Scientist: The target is a HEAT repeat domain-containing protein from Actinomycetes.

Target sequence: MTLTRNDALALLTDSLSTRRRRGAKRLRALADPTAAARIRTALEHEVLDKRTWETQYQLIMALGTTGSGADVELLKKLALQPRSATTVNAALNDAIVRLGRDADNDPAPALWCLQQDVELLADGALRAVAMLRLKFPDSAVDAVLDYAEANFHDLNHKFLAYWPAVAAAGWSGPRVRMFLTRCSQDSREIIAAAATDALNGCYGNYMSVL

Starting binder: SQVLMENKIEAPRWRGKLRYWRKRLAAFQASGDAQSPETQAEIAEIQADIKEGEILLARFEGEIAEDQ

Here is the predicted structure of the unmutated complex.
Amino acid sequence: MTLTRNDALALLTDSLSTRRRRGAKRLRALADPTAAARIRTALEHEVLDKRTWETQYQLIMALGTTGSGADVELLKKLALQPRSATTVNAALNDAIVRLGRDADNDPAPALWCLQQDVELLADGALRAVAMLRLKFPDSAVDAVLDYAEANFHDLNHKFLAYWPAVAAAGWSGPRVRMFLTRCSQDSREIIAAAATDALNGCYGNYMSVL
Amino acid sequence: SQVLMENKIEAPRWRGKLRYWRKRLAAFQASGDAQSPETQAEIAEIQADIKEGEILLARFEGEIAEDQ
């Protein structure tokens, strides 16, 4: 927490992955866009090592807070490559949503993620939709609910309705209300709690931090 | 910060998943067909999910502690 911007940048080229992770985490928190090019370069090198998922995660999230639309092509390229680390895939799609919007509520990058045939890509994208509190038009809302309903029972242990339920706090209409009512009765406590909050217009647990 | 907010959301989410998976595991292990190949396959899948979730939860909780 005491690292300067310049100290954090220097750590991005350290020989130890845990030190590169520290630098990335600090730059992510600083969110200084002037660091984006160095973060992007570090990410391009880091993904060559299949073992360093924690460092890759922090570099991707750091790019998500510092980068721009120019970085989305790299993130999409990486997201389409096979990986064993599902958390890295989630970070890639979270960052695609953060950086790929032409306007604040632009649903296009999230819809791109939903259209890919990898369940964990969409989970990270929907996390970003929920955390950014994006107000989607009806057609994009329908696409998210189609995804959540199609995966509701087949992937019970994957909790894929959770982020849609959180995001739906900012959405309205009878389909949204019906989806949230179904979720509020779910045996998975975190889905039911998120849906109950959303029926009251409240975004999940992170609202209480404010 | 955005990092702190994400960790504060993710840790409870993974804790809730772990509670659910542990309940399901106990139910399968206590069932009358616990030794069947189908139930053993479900047990193995839930155990893998629990192992991954414990690693991720420990990491999110560790990052919250580092930030405080």

Colleague: All structures and outcomes here are computed predictions, untested by experiment.

Scientist: In the binder's second helix, R59 forms a salt bridge with target E54 but lies near target R21. What does R59F do?

Colleague: It is predicted to bind far more tightly and becomes the parent sequence. F59 rests against target W53, E54 and Y57, and binder E63 gains a salt bridge to target K25. Aromatic packing and relief from repulsion by R21 probably outweigh the lost charge pair.

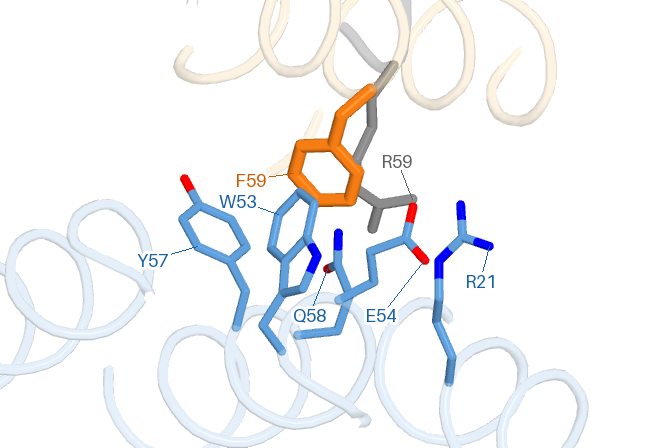
R59F, with the old side chain in gray, the new in orange, and target R21, W53, E54 and Y57 in blue. Each close-up shows one of several predicted models, with close polar atoms joined by dashes; the text goes by what most predictions agree on, which may be fewer bonds.

Scientist: What about D49E in the same helix? D49 hydrogen-bonds to target H157.

Colleague: The calculation shows little preference, so D49 stays. The longer glutamate loses that bond and only grazes target N156. Binder I46 now meets H157, which may compensate.

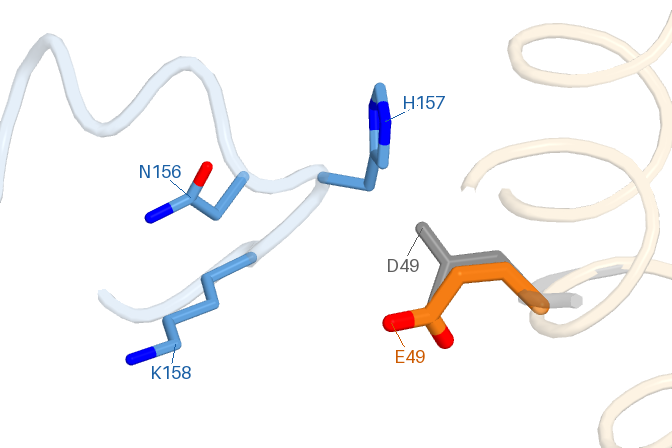
D49E beside target N156, H157 and K158.

Scientist: In the first helix, R19 makes a salt bridge with target E189. How does R19N fare?

Colleague: Predicted binding is about the same, and the parent sequence stands. N19 has no lasting contact with the target, suggesting that this bridge contributes little.

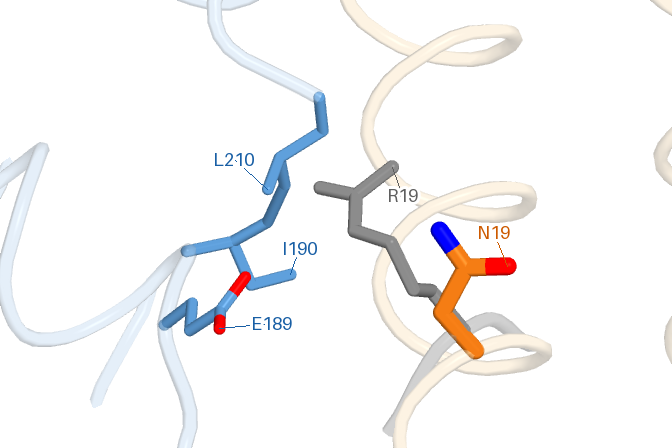
R19N near target E189, I190 and L210.

Scientist: Suppose Y20W and W21Y accompany D49E. In the first helix, Y20 touches target N156, F159, S187 and R188. W21 lies against target H157 and F159, and both W21 and D49 hydrogen-bond to H157.

Colleague: This variant is expected neither to help nor to hurt, and is not kept. Both new rings still meet target F159, Y21 preserves the bond to the H157 backbone, and E49 pairs with target K158. This loop seems to accept either large aromatic residue.

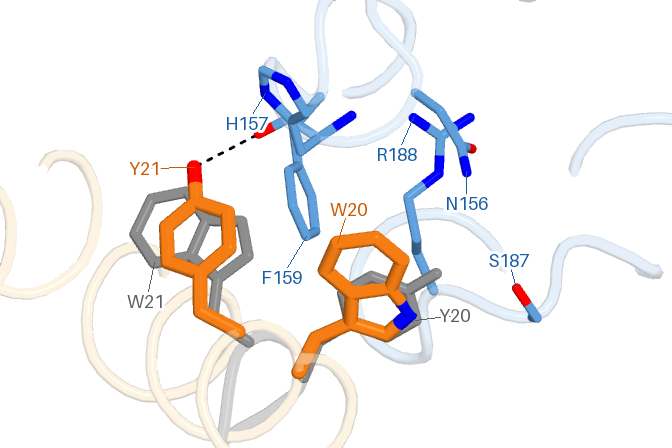
Y20W and W21Y with target H157, F159 and R188.

Scientist: And E6F, Y20A and E45H? E6, early in the first helix, pairs with target R28 and R127 and hydrogen-bonds to Y57. Binder Y20 covers target F159 and R188, while E45, in the second helix, touches target H157.

Colleague: The calculation strongly disfavors them. The binder cannot be placed reliably, so there are no new contacts to interpret. Removing an acid between arginines and a ring from the loop could both be costly, but their effects cannot be separated.

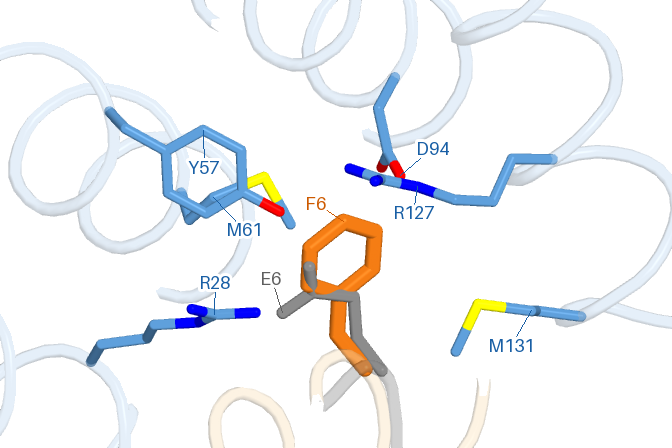
E6F, overlaid on the parent sequence's pose, with target R28, Y57 and R127.

Scientist: What of R13L, K51A and L56V? R13, in the first helix, pairs with target D123 and leans on Y162 and W163. In the binder's second helix, K51 has no stable partner, and L56 contacts target W53 and T87.

Colleague: Together they are expected to help, and all three enter the parent sequence. L13 nestles against target Y162, W163 and I190, A51 stays off the interface, and V56 only brushes its neighbors. Binder E6 trades target Y57 and R127 for R98. Leucine may suit that hydrophobic patch better than arginine, though no substitution is isolated here.

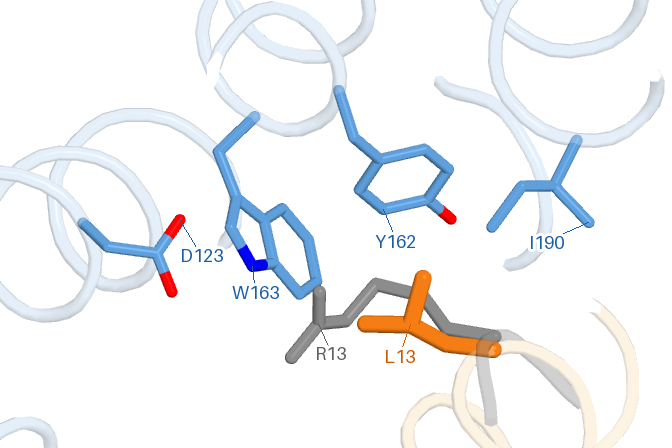
R13L among target D123, Y162, W163 and I190.

Scientist: Along the second helix, what happens with V56L, F60T and E66D? V56 skims target W53 and T87, F60 rests on target Y57, and E66 pairs with target R21 and K25.

Colleague: The variant is predicted to bind much more weakly. L56 regains its packing, but T60 loses Y57 and D66 keeps only K25. The missing ring and shorter acid are plausible causes.

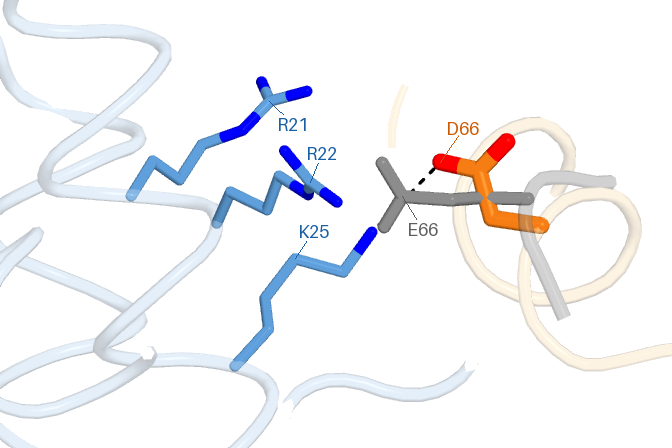
E66D facing target R21, R22 and K25.

Scientist: Consider P12N, Y20H and D67S. P12, in the first helix, has no persistent contact. Y20 bonds to the backbone of target N156 and touches F159 and R188. Near the binder's end, D67 pairs with target K25.

Colleague: The prediction hardly changes, so none is retained. N12 reaches target Y206, H20 keeps F159 and R188, and S67 lets go of K25. Binder K23 also pairs with target E189, so gains may balance losses.

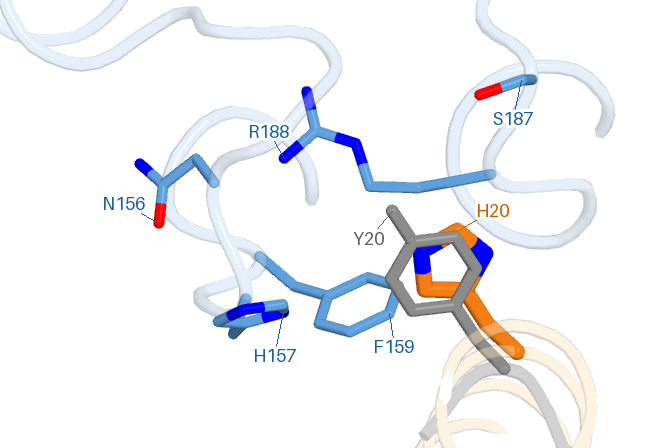
Y20H alongside target N156, F159 and R188.

Scientist: K17, in the first helix, lies against target F159. What about K17M?

Colleague: It is expected to hurt badly. M17 touches target F159, R188 and I190, but binder Y20 and W21 both lose F159, and W21 loses its bond to the target H157 backbone. Methionine apparently gains contacts at its aromatic neighbors' expense.

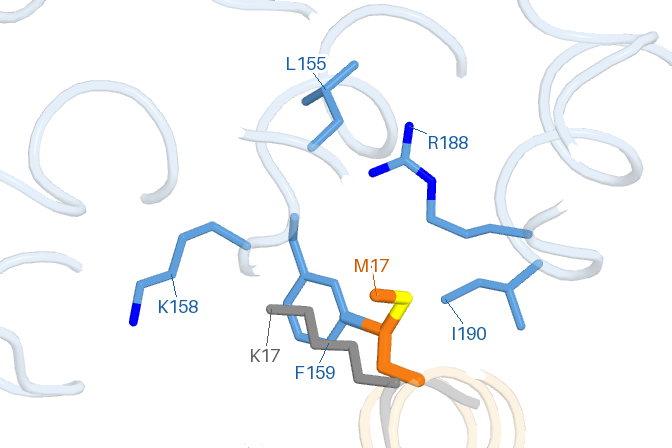
K17M with target F159, R188 and I190.

Scientist: How about G16M, W21N and E63I? G16, in the first helix, grazes target I190, and W21 holds target H157 and F159. E63, late in the second helix, pairs with target R21 and K25 and hydrogen-bonds to Q58.

Colleague: Predicted binding is far weaker. M16 reaches target E189, I190 and V209, but N21 scarcely meets the loop, and I63 keeps K25 contact without any salt bridge. Losing the ring and the charge probably outweighs the added packing.

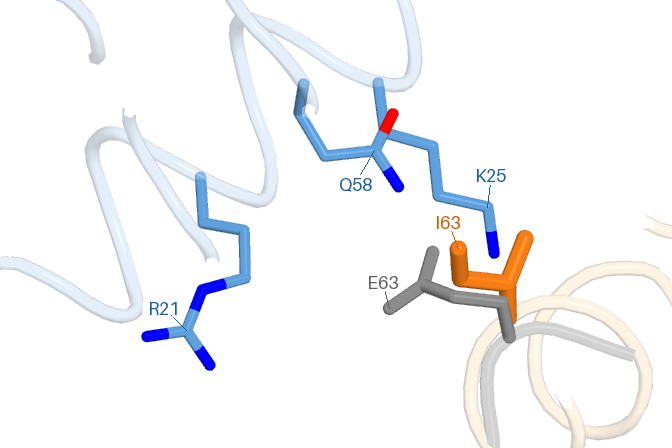
E63I next to target R21, K25 and Q58.

Scientist: What if K17M comes with L13F and V56I? L13 sits on target Y162, W163 and I190, K17 on target F159, and V56 lightly on target W53 and T87.

Colleague: That combination is disfavored by the calculation. F13 exchanges W163 for F159, M17 again adds target R188 and I190, and I56 meets T87. Binder Y20 loses F159 and W21 loses its hydrogen bond, as with K17M alone, which makes methionine the likely cause.

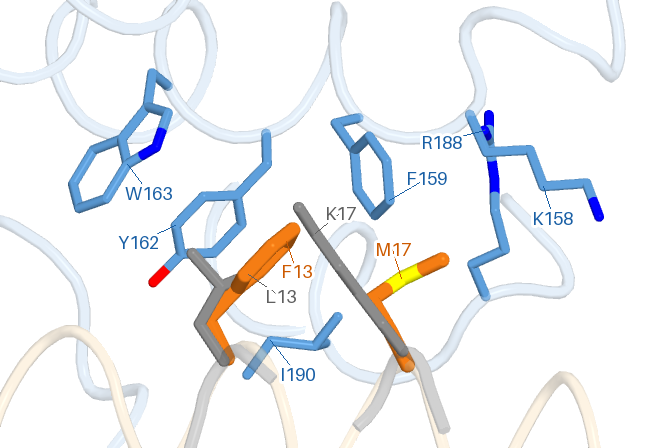
L13F and K17M among target F159, Y162, W163, R188 and I190.

Scientist: From those same contacts at L13 and V56, what about L13Y, I55V and V56I? I55, in the second helix, rests on target W53.

Colleague: The calculation puts this level with the parent sequence, which stays. Y13 keeps leucine's partners, V55 has less contact with W53, and I56 settles against target T87. The small packing changes may cancel.

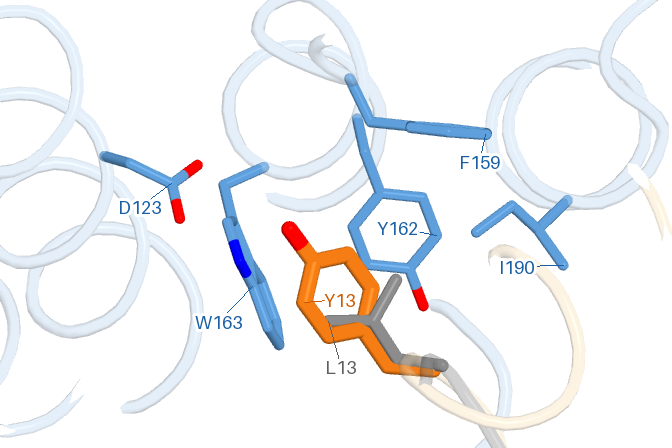
L13Y with target F159, Y162, W163 and I190.

Scientist: Near the binder's start, V3 touches target K25, R28 and A29. How does V3F do?

Colleague: It is predicted to bind more weakly. F3 reaches target Q58 instead of A29, while binder E63 loses its packing against target R21 and its backbone hydrogen bond with K25. The ring may crowd that polar network.

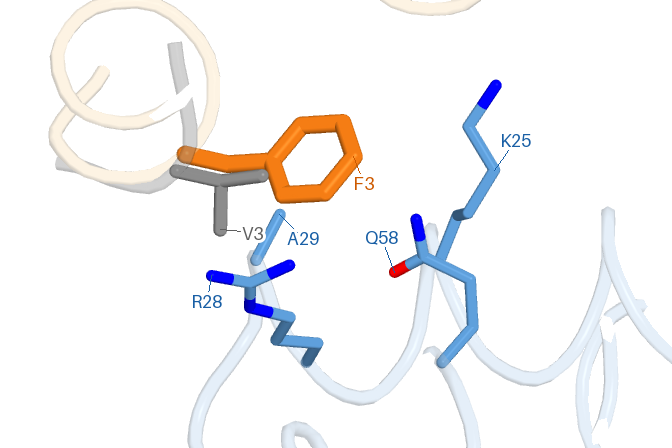
V3F beside target K25, R28, A29 and Q58.

Scientist: And E45R? In the parent sequence, E45 now only brushes target H157.

Colleague: No real change is expected, so E45 remains. Arginine lies more fully against H157, and binder E66 gains a salt bridge to target R22. The contacts do not explain why this brings no benefit.

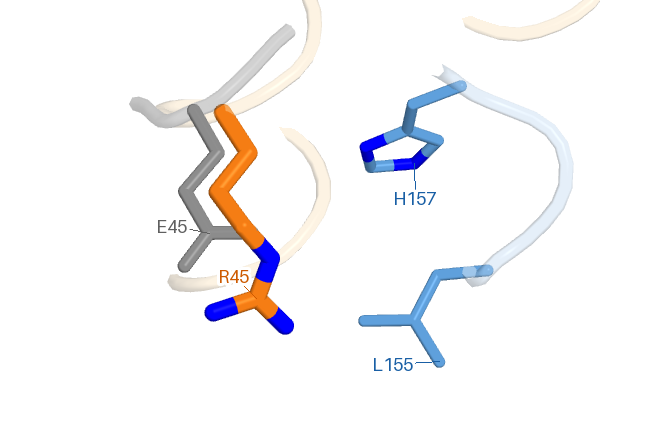
E45R near target L155 and H157.

Scientist: What does E63D do, given E63's links to target R21, K25 and Q58?

Colleague: It is expected to hurt. D63 holds K25 but loses R21 and Q58, and binder E66 also loses its bridge to R21. Since the charge is unchanged, glutamate's reach seems to matter.

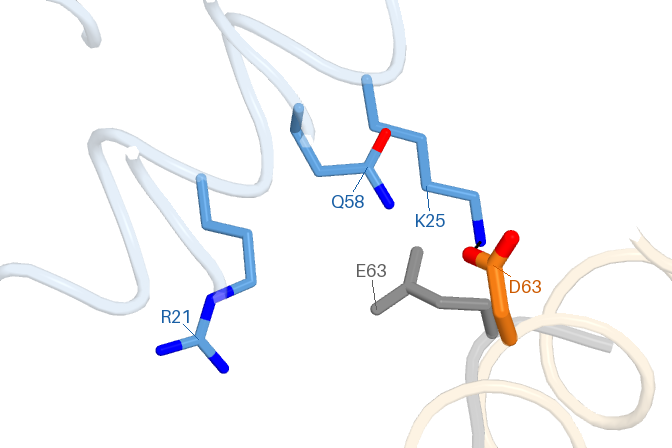
E63D facing target R21, K25 and Q58.

Scientist: What about E63P, E66D and D67E together? All three original acids pair with target K25, and E63 and E66 also with target R21.

Colleague: The calculation disfavors this heavily. The binder shifts, leaving P63 only a backbone hydrogen bond with K25. D66 moves against target L3, and E67 skims target M1, T2 and R22. Lost salt bridges are a likely cause, and proline may also distort the helix.

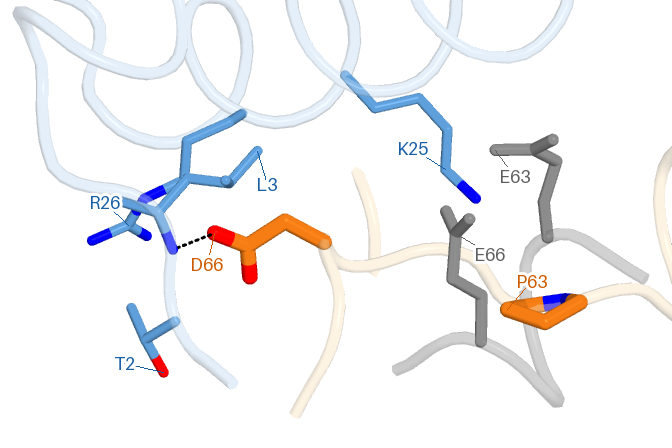
E66D and E63P, with the old binder overlaid on the new pose, near target T2, L3, K25 and R26.

Scientist: How does L13Y fare alone, where leucine meets target Y162, W163 and I190?

Colleague: It is predicted to bind about equally well, and leucine stays. Tyrosine touches the same residues, so the patch appears to have room for a ring without rewarding it.

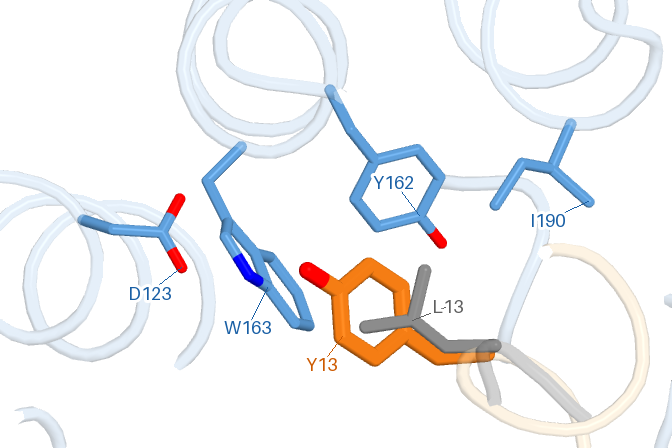
L13Y among target D123, Y162, W163 and I190.

Scientist: And F28L? F28, in the first helix, makes no sustained contact with the target.

Colleague: The calculation is indifferent, so it is not adopted. L28 also sits away from the target, which probably explains the result, although binder D49 gains a salt bridge to target K158.

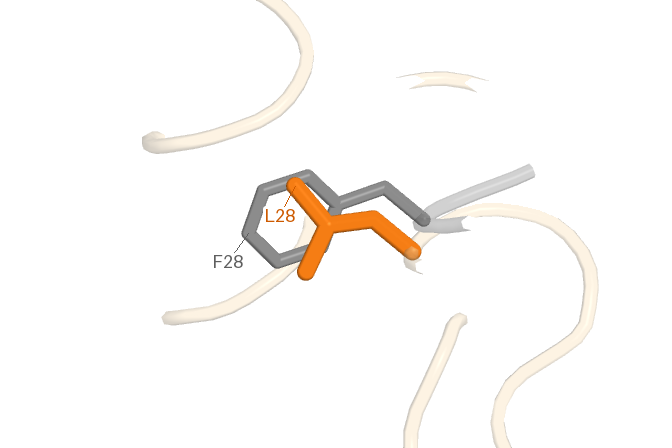
F28L, with no target residue close enough to be shown.

Scientist: Which design is best overall?

Colleague: The one carrying R59F, R13L, K51A and L56V. It is predicted to bind far more tightly than the starting binder, with a confidently modelled interface.

Final sequence: SQVLMENKIEAPLWRGKLRYWRKRLAAFQASGDAQSPETQAEIAEIQADIAEGEIVLAFFEGEIAEDQ

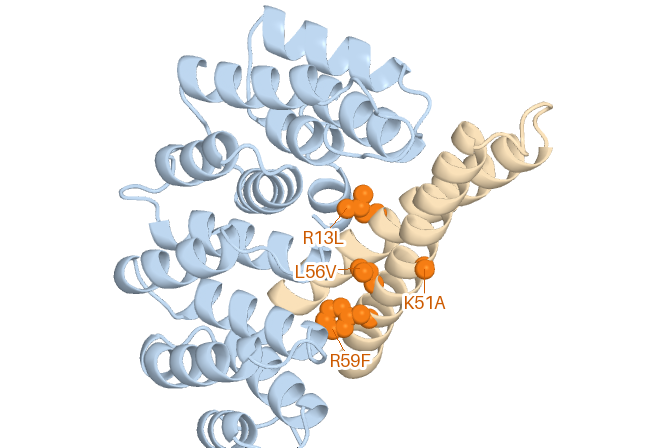
The final complex, with the target in pale blue, the binder in pale orange, and side chains that differ from the start as orange spheres.

Scientist: So what does this target want from a binder?

Colleague: Most clearly, the predictions favor phenylalanine over arginine at binder position 59, against target W53 and Y57. At 13, leucine or tyrosine suits target Y162, W163 and I190. They also favor keeping binder K17, with rings at 20 and 21, around target F159, a compact valine at 3, and glutamate at 63 to reach target R21, K25 and Q58. Binder E6, F60 and E66 look worth keeping too, though that evidence comes from combined substitutions.

Binder positions 19, 28, 45 and 49 tolerate the single substitutions tried. The predictions argue against a bulky ring at 3, methionine at 17, stripping the interface of its aromatic residues, and shortening or removing the glutamates that face target R21 and K25.